Side-chain replacements in a nanobody against an Rrf2 family regulator

The target, an Rrf2 family transcriptional regulator from Bacillaceae: MKISNRFTIAVHILSLINVRSDHLTSQQIANSVNINAGYIRQISGLLKKAELIGIKRGSGGAYLLKAPTSISLYDVYKAVDVVMEGELFHWHEDP

The starting nanobody: QVQLQESGGGLVAAGGSLRLSCAASGNIDDIVAVGWYRQAPGKERELVASILGEDFPKYADSVKGRFTISRDNAKNTVYLAMASLKPEDTAVYYCAALTLSNRLSALDDPDLWQYWGQGTQVTVSS

Structure prediction before any mutation:
């Protein structure tokens, strides 16, 4: 299965949060990676749901919940592999 | 398991151009990023350029504006187009890959990249 654009952006978000000691807002991340802030908020929400990041109340800034050595790239892949209707054409039970 | 094979190196005059190729085979669907590293005699290996997915290239300051990394998914190949070459660019150039099995920390640490090609020599003469 090919790595999705969503996954690639998620990895970039996590890397940026890790390099910056500050809590980063979705707009700050969007400006840095030149991606729409709404899309950044969507992906950050998935990362938060997967407990990879936290978001500071009030400021909206994101921070890592785990050390980068404890986050596998597969964990990130799973976090953003939402039930968006990716095709499952390769079902083994097909005739 | 990923196998990488570089090609396209050689001898070129200063100011000239080369394009390096990195052909990937094996479990290539798990590749997250591909990078080009170089090592000159007596020096440590350094990042030249990398590409995360298809859309996020990164360049060393020393090559910015002169080198372009790109990806051809149909051929499973990553390219490094090198223009305005200088004698300082003389090195063995290696292709390397990160996969889903790597940790996030590996993105910033070339010593943690698991898959490497054999290297291709680039020599830039004055």
């Amino acid at each position: 299965m090919k790595i999705s654009n969503r996954f690639t952006i998620a990895v970039h978000i996590l890397s940026l949060i890790n390099v910056r000691s500050d809590h980063l807002t979705s707009q700050q991340i969007a400006n840095s990676v030149n991606i729409n802030a709404g899309y950044i908020r969507q992906i950050s929400g998935l990362l938060k749901k997967a407990e990879l990041i936290g978001i500071k109340r009030g400021s909206g800034g994101a921070y890592l919940l785990k050390a980068p050595t404890s986050i596998s790239l597969y964990d990130v892949y799973k976090a953003v592999d939402v039930v968006m209707e990716g095709e499952l054409f390769h079902w083994h039970e097909d005739p | 398991q990923v196998q990488l094979q570089e090609s396209g190196g050689g001898l070129v005059a200063a100011g000239g151009s080369l394009r390096l190729s990195c052909a990937a085979s094996g479990n290539i669907d798990d590749i997250v990023a591909v990078g080009w590293y170089r090592q000159a005699p007596g020096k440590e290996r350094e990042l030249v350029a990398s590409i995360l997915g298809e859309d996020f290239p990164k360049y060393a300051d020393s090559v910015k504006g002169r080198f372009t990394i790109s990806r051809d998914n149909a051929k499973n190949t990553v390219y490094l187009a090198m223009a305005s070459l200088k004698p300082e660019d003389t090195a063995v150039y290696y292709c390397a890959a990160l996969t889903l099995s790597n940790r996030l920390s590996a993105l910033d640490d070339p010593d943690l990249w698991q898959y490497w090609g054999q290297g291709t020599q680039v020599t830039v003469s004055s």

Residues are numbered sequentially along each chain, not by an antibody scheme. The site was a largely helical face of the target, spanning Phe7 to Val19 and Pro68 to Tyr77. The nanobody's CDR2 lay against the first stretch, while CDR3 ran along the second, joined to it by backbone hydrogen bonds.

All structures, and all verdicts on whether binding rose or fell, came from computation rather than experiment. Each step made replacements in the nanobody and compared the variant with the template, the best design up to then.

Step 1. Isoleucine went in place of Pro57, serine in place of Arg103 and glycine in place of Ala106. Only Arg103 had steady contacts, with the target's Thr69 and Ser72. The variant ranked lower and was dropped. Ser103 reached Thr69 alone, and the nanobody shifted, weakening its modelled contacts through CDR1 and CDR2. Position 103 may need a longer side chain.

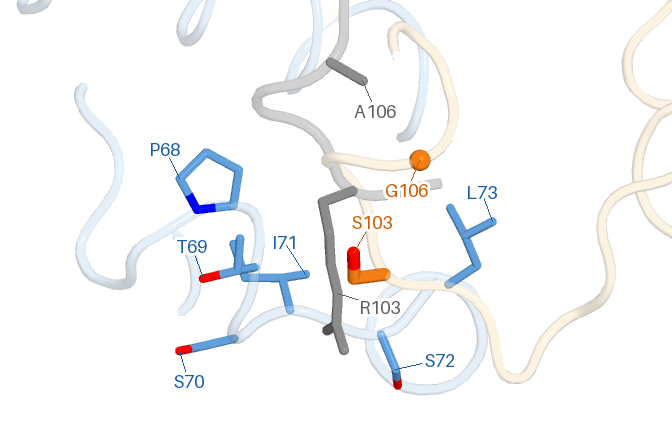
Serine for Arg103 and glycine for Ala106 near the target's Thr69 and Ser72, with old side chains gray, new ones orange and target residues blue. Throughout, dashed lines are the polar contacts of just the one model drawn; a bond that most other predictions lack is treated as absent in the text.

Step 2. Threonine replaced Leu100, phenylalanine Arg103 and tyrosine Leu104. Leu100 had nestled among the target's Ile3, Phe7, Leu73, Tyr74 and Tyr77, Arg103 against Thr69 and Ser72, and Leu104 against Leu14, Pro68 and Ile71. The set was predicted to impair binding severely. No reliable complex emerged, perhaps because both hydrophobic anchors had been altered at once.

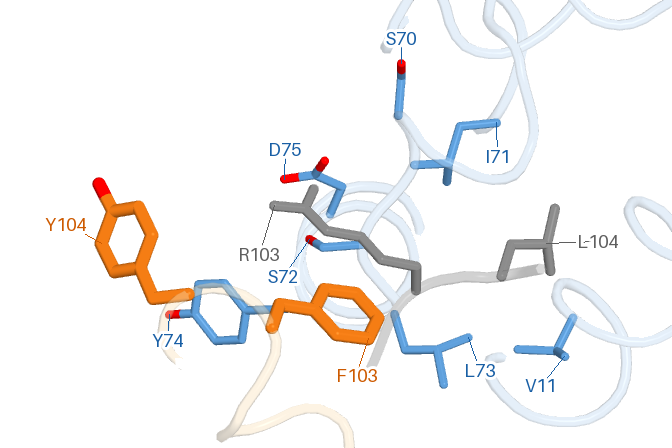
Tyrosine for Leu104 and phenylalanine for Arg103, overlaid on the template's pose near the target's Ile71, Ser72 and Leu73.

Step 3. Valine took the place of Ala33, serine of Asp55 and isoleucine of Leu100. Ala33 had no lasting contact, Asp55 grazed the target's Asn5, and Leu100 occupied the hydrophobic patch around Tyr74. This variant was predicted to bind better and became the template. Ile100 lost Ile3 but kept the other partners and the backbone bond to Tyr74. Isoleucine favors an extended backbone, which may suit this pairing, though the contacts do not explain the gain.

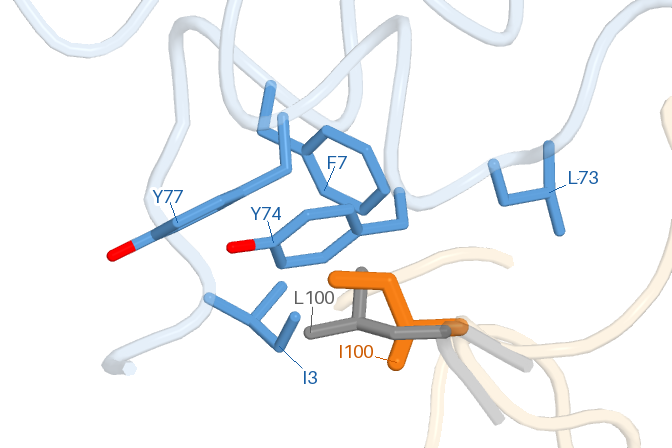
Isoleucine for Leu100 among the target's Phe7, Leu73, Tyr74 and Tyr77.

Step 4. Threonine was tried in place of Asp29, arginine in place of Leu104 and tyrosine in place of Leu107. Asp29 had brushed the target's Met1 and Ile3, and Leu107 its Val11 and Ser15, while Leu104 sat firmly against Leu14, Pro68 and Ile71. The variant ranked far lower, with no dependable pose. Putting a charge among those nonpolar partners of position 104 was a plausible cause.

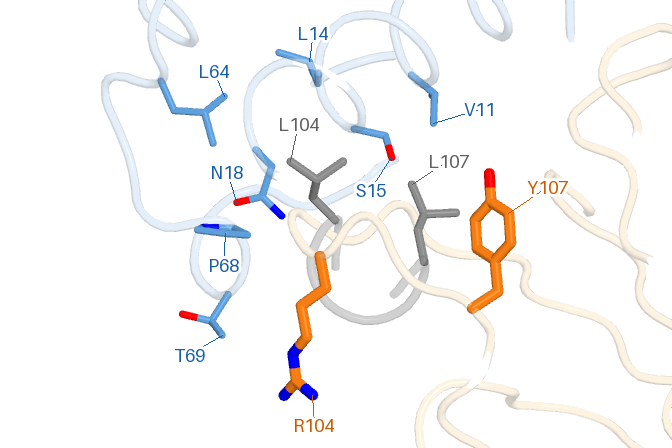
Arginine for Leu104 and tyrosine for Leu107, overlaid on the template's pose near the target's Val11, Leu14 and Pro68.

Step 5. Leucine replaced Ile31, phenylalanine Val32 and glycine Asn102. Ile31 had skimmed the target's Ile3, Val32 had touched Phe7 and Leu73, and Asn102 had bonded to Leu73, backbone to backbone. Predicted binding was much worse. Gly102 kept that bond, and Phe32 spread over the target's Ile3, Phe7, Thr8 and Val11, but Leu104 lost its backbone bond to Pro68. The larger ring or the flexible glycine may have unsettled CDR3.

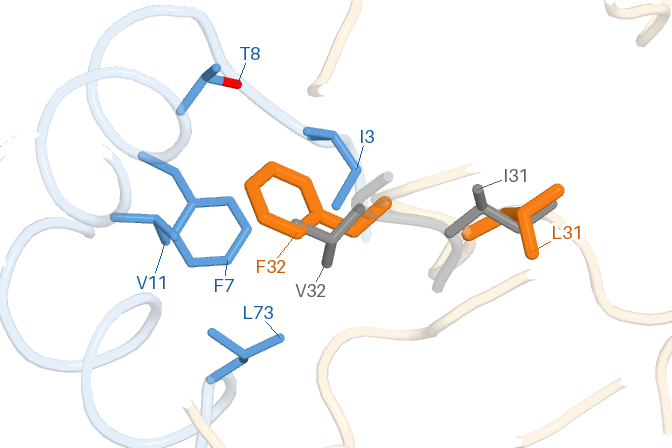
Phenylalanine for Val32 and leucine for Ile31 near the target's Ile3, Phe7 and Thr8.

Step 6. Asparagine went in place of Thr99, phenylalanine in place of Arg103 and isoleucine in place of Leu107. Thr99 had lightly touched the target's Leu73, and Leu107 its Val11 and Ser15, while Arg103 lay along Thr69 and Ser72. The combination ranked far below the template and could not be placed with confidence. As in step 2, a nonpolar ring may have been ill suited to the hydroxyl-bearing neighbors of position 103.

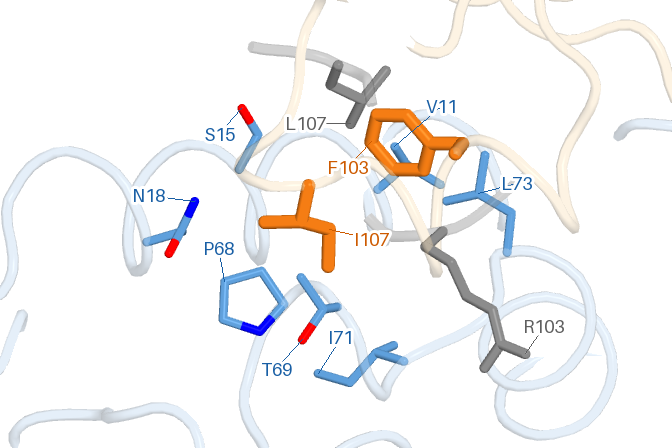
Phenylalanine for Arg103 and isoleucine for Leu107, overlaid on the template's pose near the target's Val11, Ser15 and Thr69.

Step 7. Isoleucine replaced Leu98, serine Asn102 and lysine Arg103. Leu98 had no steady partner, Asn102 bonded to the target's Leu73 backbone, and Arg103 met Thr69 and Ser72. The set was predicted to improve binding and was carried forward. Ile98 now grazed Leu73, and Ser102 and Lys103 preserved their predecessors' contacts. Lysine retains length and positive charge, which probably made it acceptable, but no single replacement could be credited.

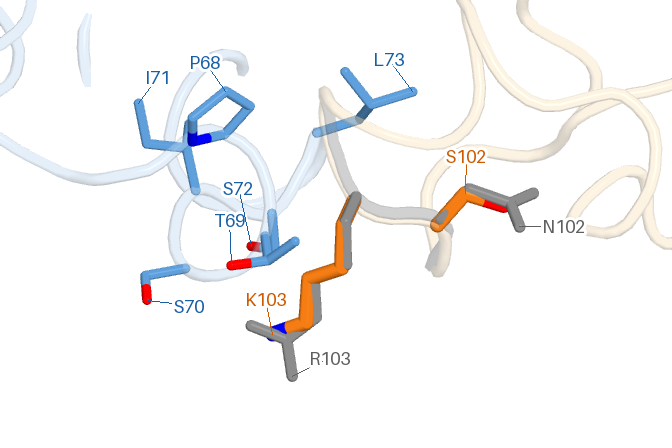
Lysine for Arg103 and serine for Asn102 beside the target's Thr69, Ser72 and Leu73.

Step 8. Tyrosines went in place of Ile100 and Ser105, and serine in place of Asp108. In this template Ile100 touched the target's Met1, Phe7, Leu73 and Tyr74, Ser105 lay against Pro68 and Thr69, and Asp108 hydrogen-bonded to Asn18. The variant was predicted to bind far worse and had no convincing pose. The rings may have been too bulky where the two backbones run close together.

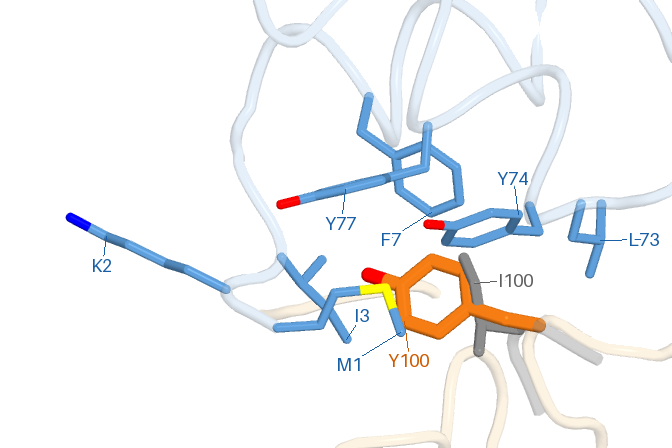
Tyrosine for Ile100 near the target's Phe7, Leu73, Tyr74 and Tyr77.

Step 9. Arginine replaced Val33, leucine Ile100 and glutamate Asp108. Val33 had no steady contact, Ile100 sat by the target's Phe7, Leu73 and Tyr74, and Asp108 bonded to Asn18. The result ranked lower. Leu100 regained the target's Ile3 and Tyr77, and the longer Glu108 bonded to Ser15 instead and touched Val19. These added contacts left the decline unexplained. Like step 3, the result was compatible with a preference for isoleucine at 100, without isolating it.

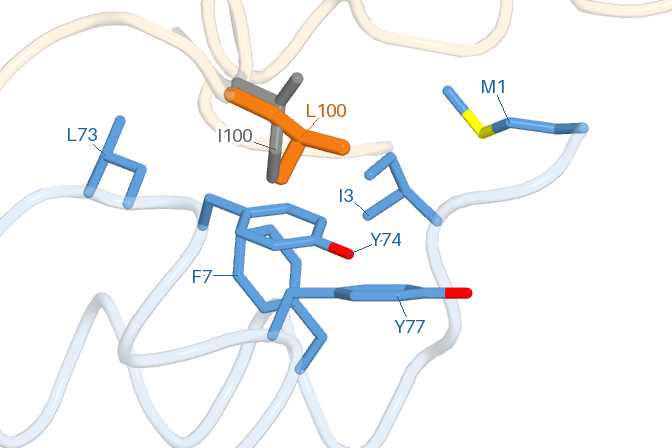
Leucine for Ile100 among the target's Ile3, Phe7, Tyr74 and Tyr77.

Step 10. Serine took the place of Gly53, tryptophan of Phe56 and valine of Ile100. Gly53 had skimmed the target's Thr8, Phe56 had covered Thr8, Ile9 and His12, and Ile100 had occupied its hydrophobic patch. Together they were predicted to impair binding greatly. Trp56 extended to the target's Ile35, but Val100 lost side-chain contact with Phe7 and Leu73, despite a new backbone bond to Leu73. Valine, one carbon shorter, may have underfilled the patch.

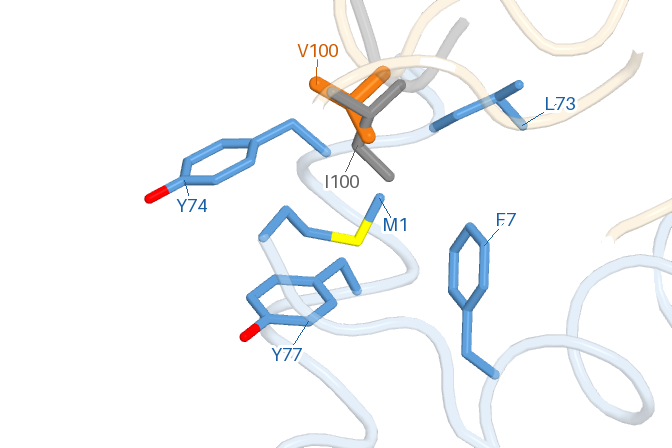
Valine for Ile100 near the target's Met1, Phe7, Leu73 and Tyr74.

Step 11. Leucine went in place of Ile31, isoleucine in place of Pro57 and arginine in place of Lys58. Ile31 had brushed the target's Ile3, and the others had no steady partners. The variant ranked higher and became the template. The new residues added no contacts, but their neighbors rearranged. Leu52 traded the target's His12 for Phe7, Phe56 moved from Thr8 toward Val11 and Ser15, and Val32 left Leu73. Removing the rigid proline may have let CDR2 settle differently. Leu31 and Ile57 had each appeared in a rejected variant, so a losing set need not condemn every member.

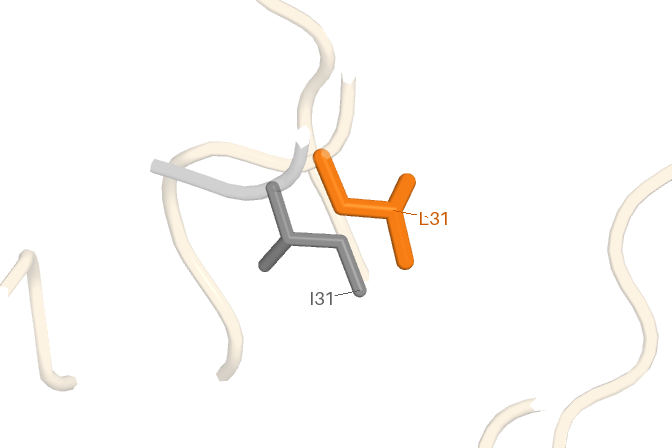
Leucine for Ile31, with no target residue close enough to be drawn.

Step 12. Tyrosine replaced Leu31, lysine Ile98 and threonine Leu104. Leu31 and Ile98 had only grazed the target's Ile3 and Leu73, respectively, whereas Leu104 rested on Leu14, Pro68 and Ile71. The variant fell far down the ranking, with no reliable complex. Threonine was probably too small and polar to stand in for leucine, although the new charge at 98 could also have hurt.

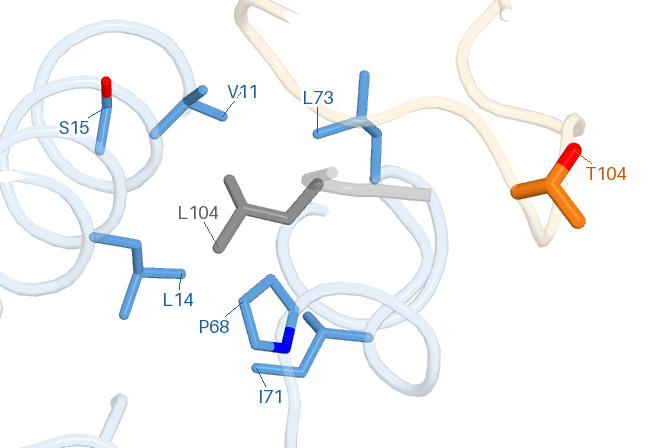
Threonine for Leu104, overlaid on the template's pose near the target's Leu14, Pro68 and Ile71.

Step 13. Phenylalanine went in place of Leu52, and tyrosines in place of Phe56 and Leu104. Leu52 had touched the target's Phe7, Thr8 and Val11, Phe56 its Val11, His12 and Ser15, and Leu104 its Leu14, Pro68 and Ile71. Binding was predicted to be much worse. Phe52 and Tyr104 reached additional residues, but the nanobody shifted, Tyr56 kept only His12, and positions 104 and 105 lost their backbone bonds to Pro68. The extra bulk seems to have pried CDR3 loose.

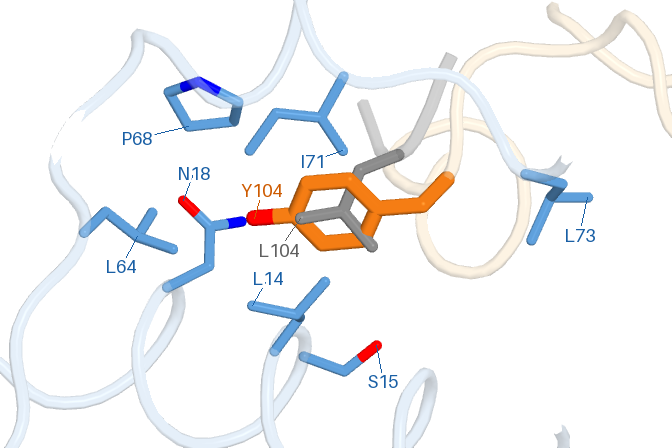
Tyrosine for Leu104 among the target's Leu14, Asn18, Pro68 and Ile71.

Step 14. Glutamate replaced Ser55, methionine Phe56 and phenylalanine Ile98. Ser55 had lightly touched the target's Thr8, Ile9 and His12, Phe56 had lain across Val11, His12 and Ser15, and Ile98 had skimmed Leu73. The variant ranked far lower and found no trustworthy pose. Flexible methionine may have been a poor substitute for a flat ring against the helix.

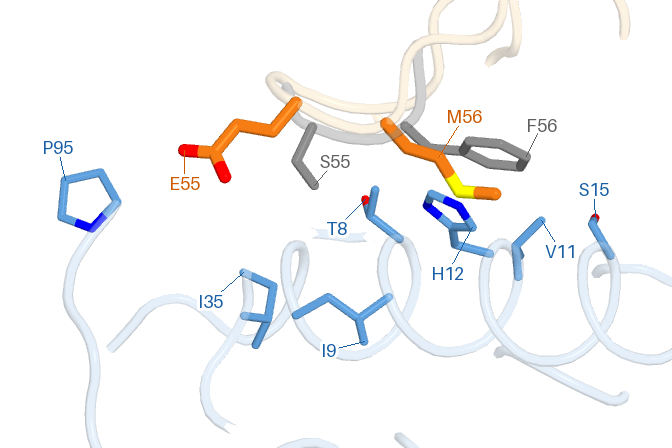
Methionine for Phe56 and glutamate for Ser55 near the target's Thr8, Val11, His12 and Ser15.

Step 15. Asparagine took the place of Leu31, arginine of Ser55 and isoleucine of Phe56. Leu31 had grazed the target's Ile3 and Ser55 the helix around Ile9, while Phe56 covered Val11, His12 and Ser15. These were predicted to impair binding sharply. Asn31 had no steady contact, Arg55 brushed the target's Ile3 and Ser4, and Ile56 lay on Phe7 and Thr8. CDR2 had left His12, suggesting that hydrophobicity alone at 56 did not hold it there.

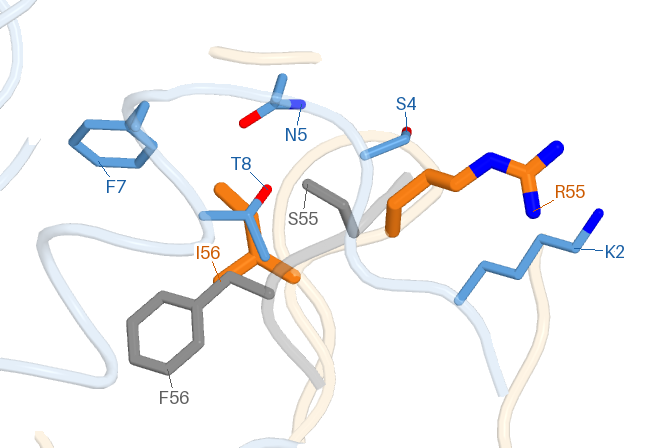
Isoleucine for Phe56 and arginine for Ser55 near the target's Ser4, Phe7 and Thr8, with the template laid onto the new pose.

Step 16. Isoleucine went in place of Lys103, and glycines in place of Ser105 and Leu107. Lys103 had met the target's Thr69 and Ser72, Ser105 had bonded to the Pro68 backbone, and Leu107 had grazed Val11 and Ser15. The variant was predicted to bind far worse, and its position was uncertain. The glycines may have loosened CDR3 just as position 103 lost its long, charged side chain.

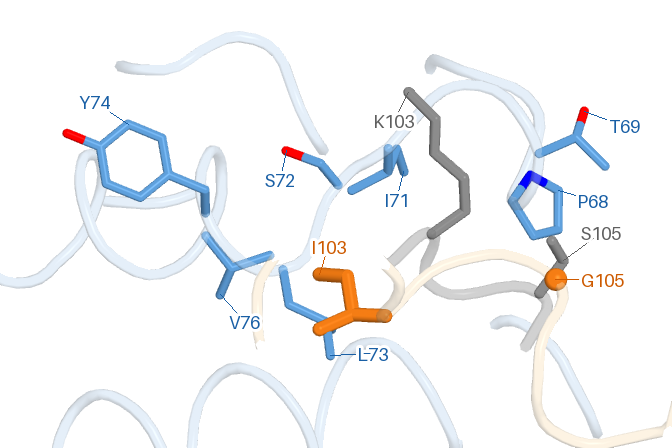
Isoleucine for Lys103 and glycine for Ser105, overlaid on the template's pose near the target's Pro68, Thr69 and Ser72.

The best design was the template from step 11, combining the replacements of steps 3, 7 and 11. It ranked far higher than the start, with a confidently predicted interface.

Its sequence: QVQLQESGGGLVAAGGSLRLSCAASGNIDDLVVVGWYRQAPGKERELVASILGESFIRYADSVKGRFTISRDNAKNTVYLAMASLKPEDTAVYYCAAITISSKLSALDDPDLWQYWGQGTQVTVSS

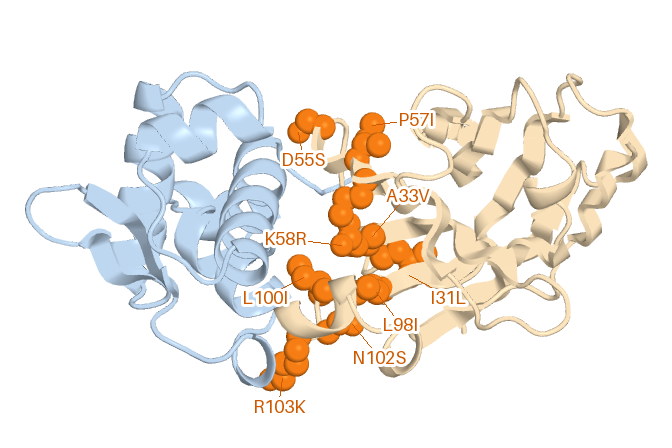
The final complex, with the target pale blue, the nanobody pale orange and side chains that differ from the start as orange spheres.

For this target, the predictions favor a CDR3 that pairs its backbone with the target's Pro68, Ile71, Leu73 and Tyr74. They favor isoleucine at nanobody position 100, against the target's Leu73, Tyr74 and Tyr77, and leucine at 104, against Leu14, Pro68 and Ile71. Position 103 appears to want a long, positive side chain beside the target's Thr69 and Ser72, with small serines at 102 and 105. On the other helix, the nanobody's Val32 and Leu52 should meet the target's Phe7, and Phe56 should cover Val11, His12 and Ser15.

The predictions disfavor aromatic bulk at 32, 52 and 103 to 105, smaller or polar residues at 100 and 104, added glycines in CDR3, and every substitute tried for Phe56. Because replacements came in groups, these preferences are inferences. The gains came with mostly modest changes that preserved the anchors, and extra contacts did not compensate when the backbone bonds to Pro68 were lost.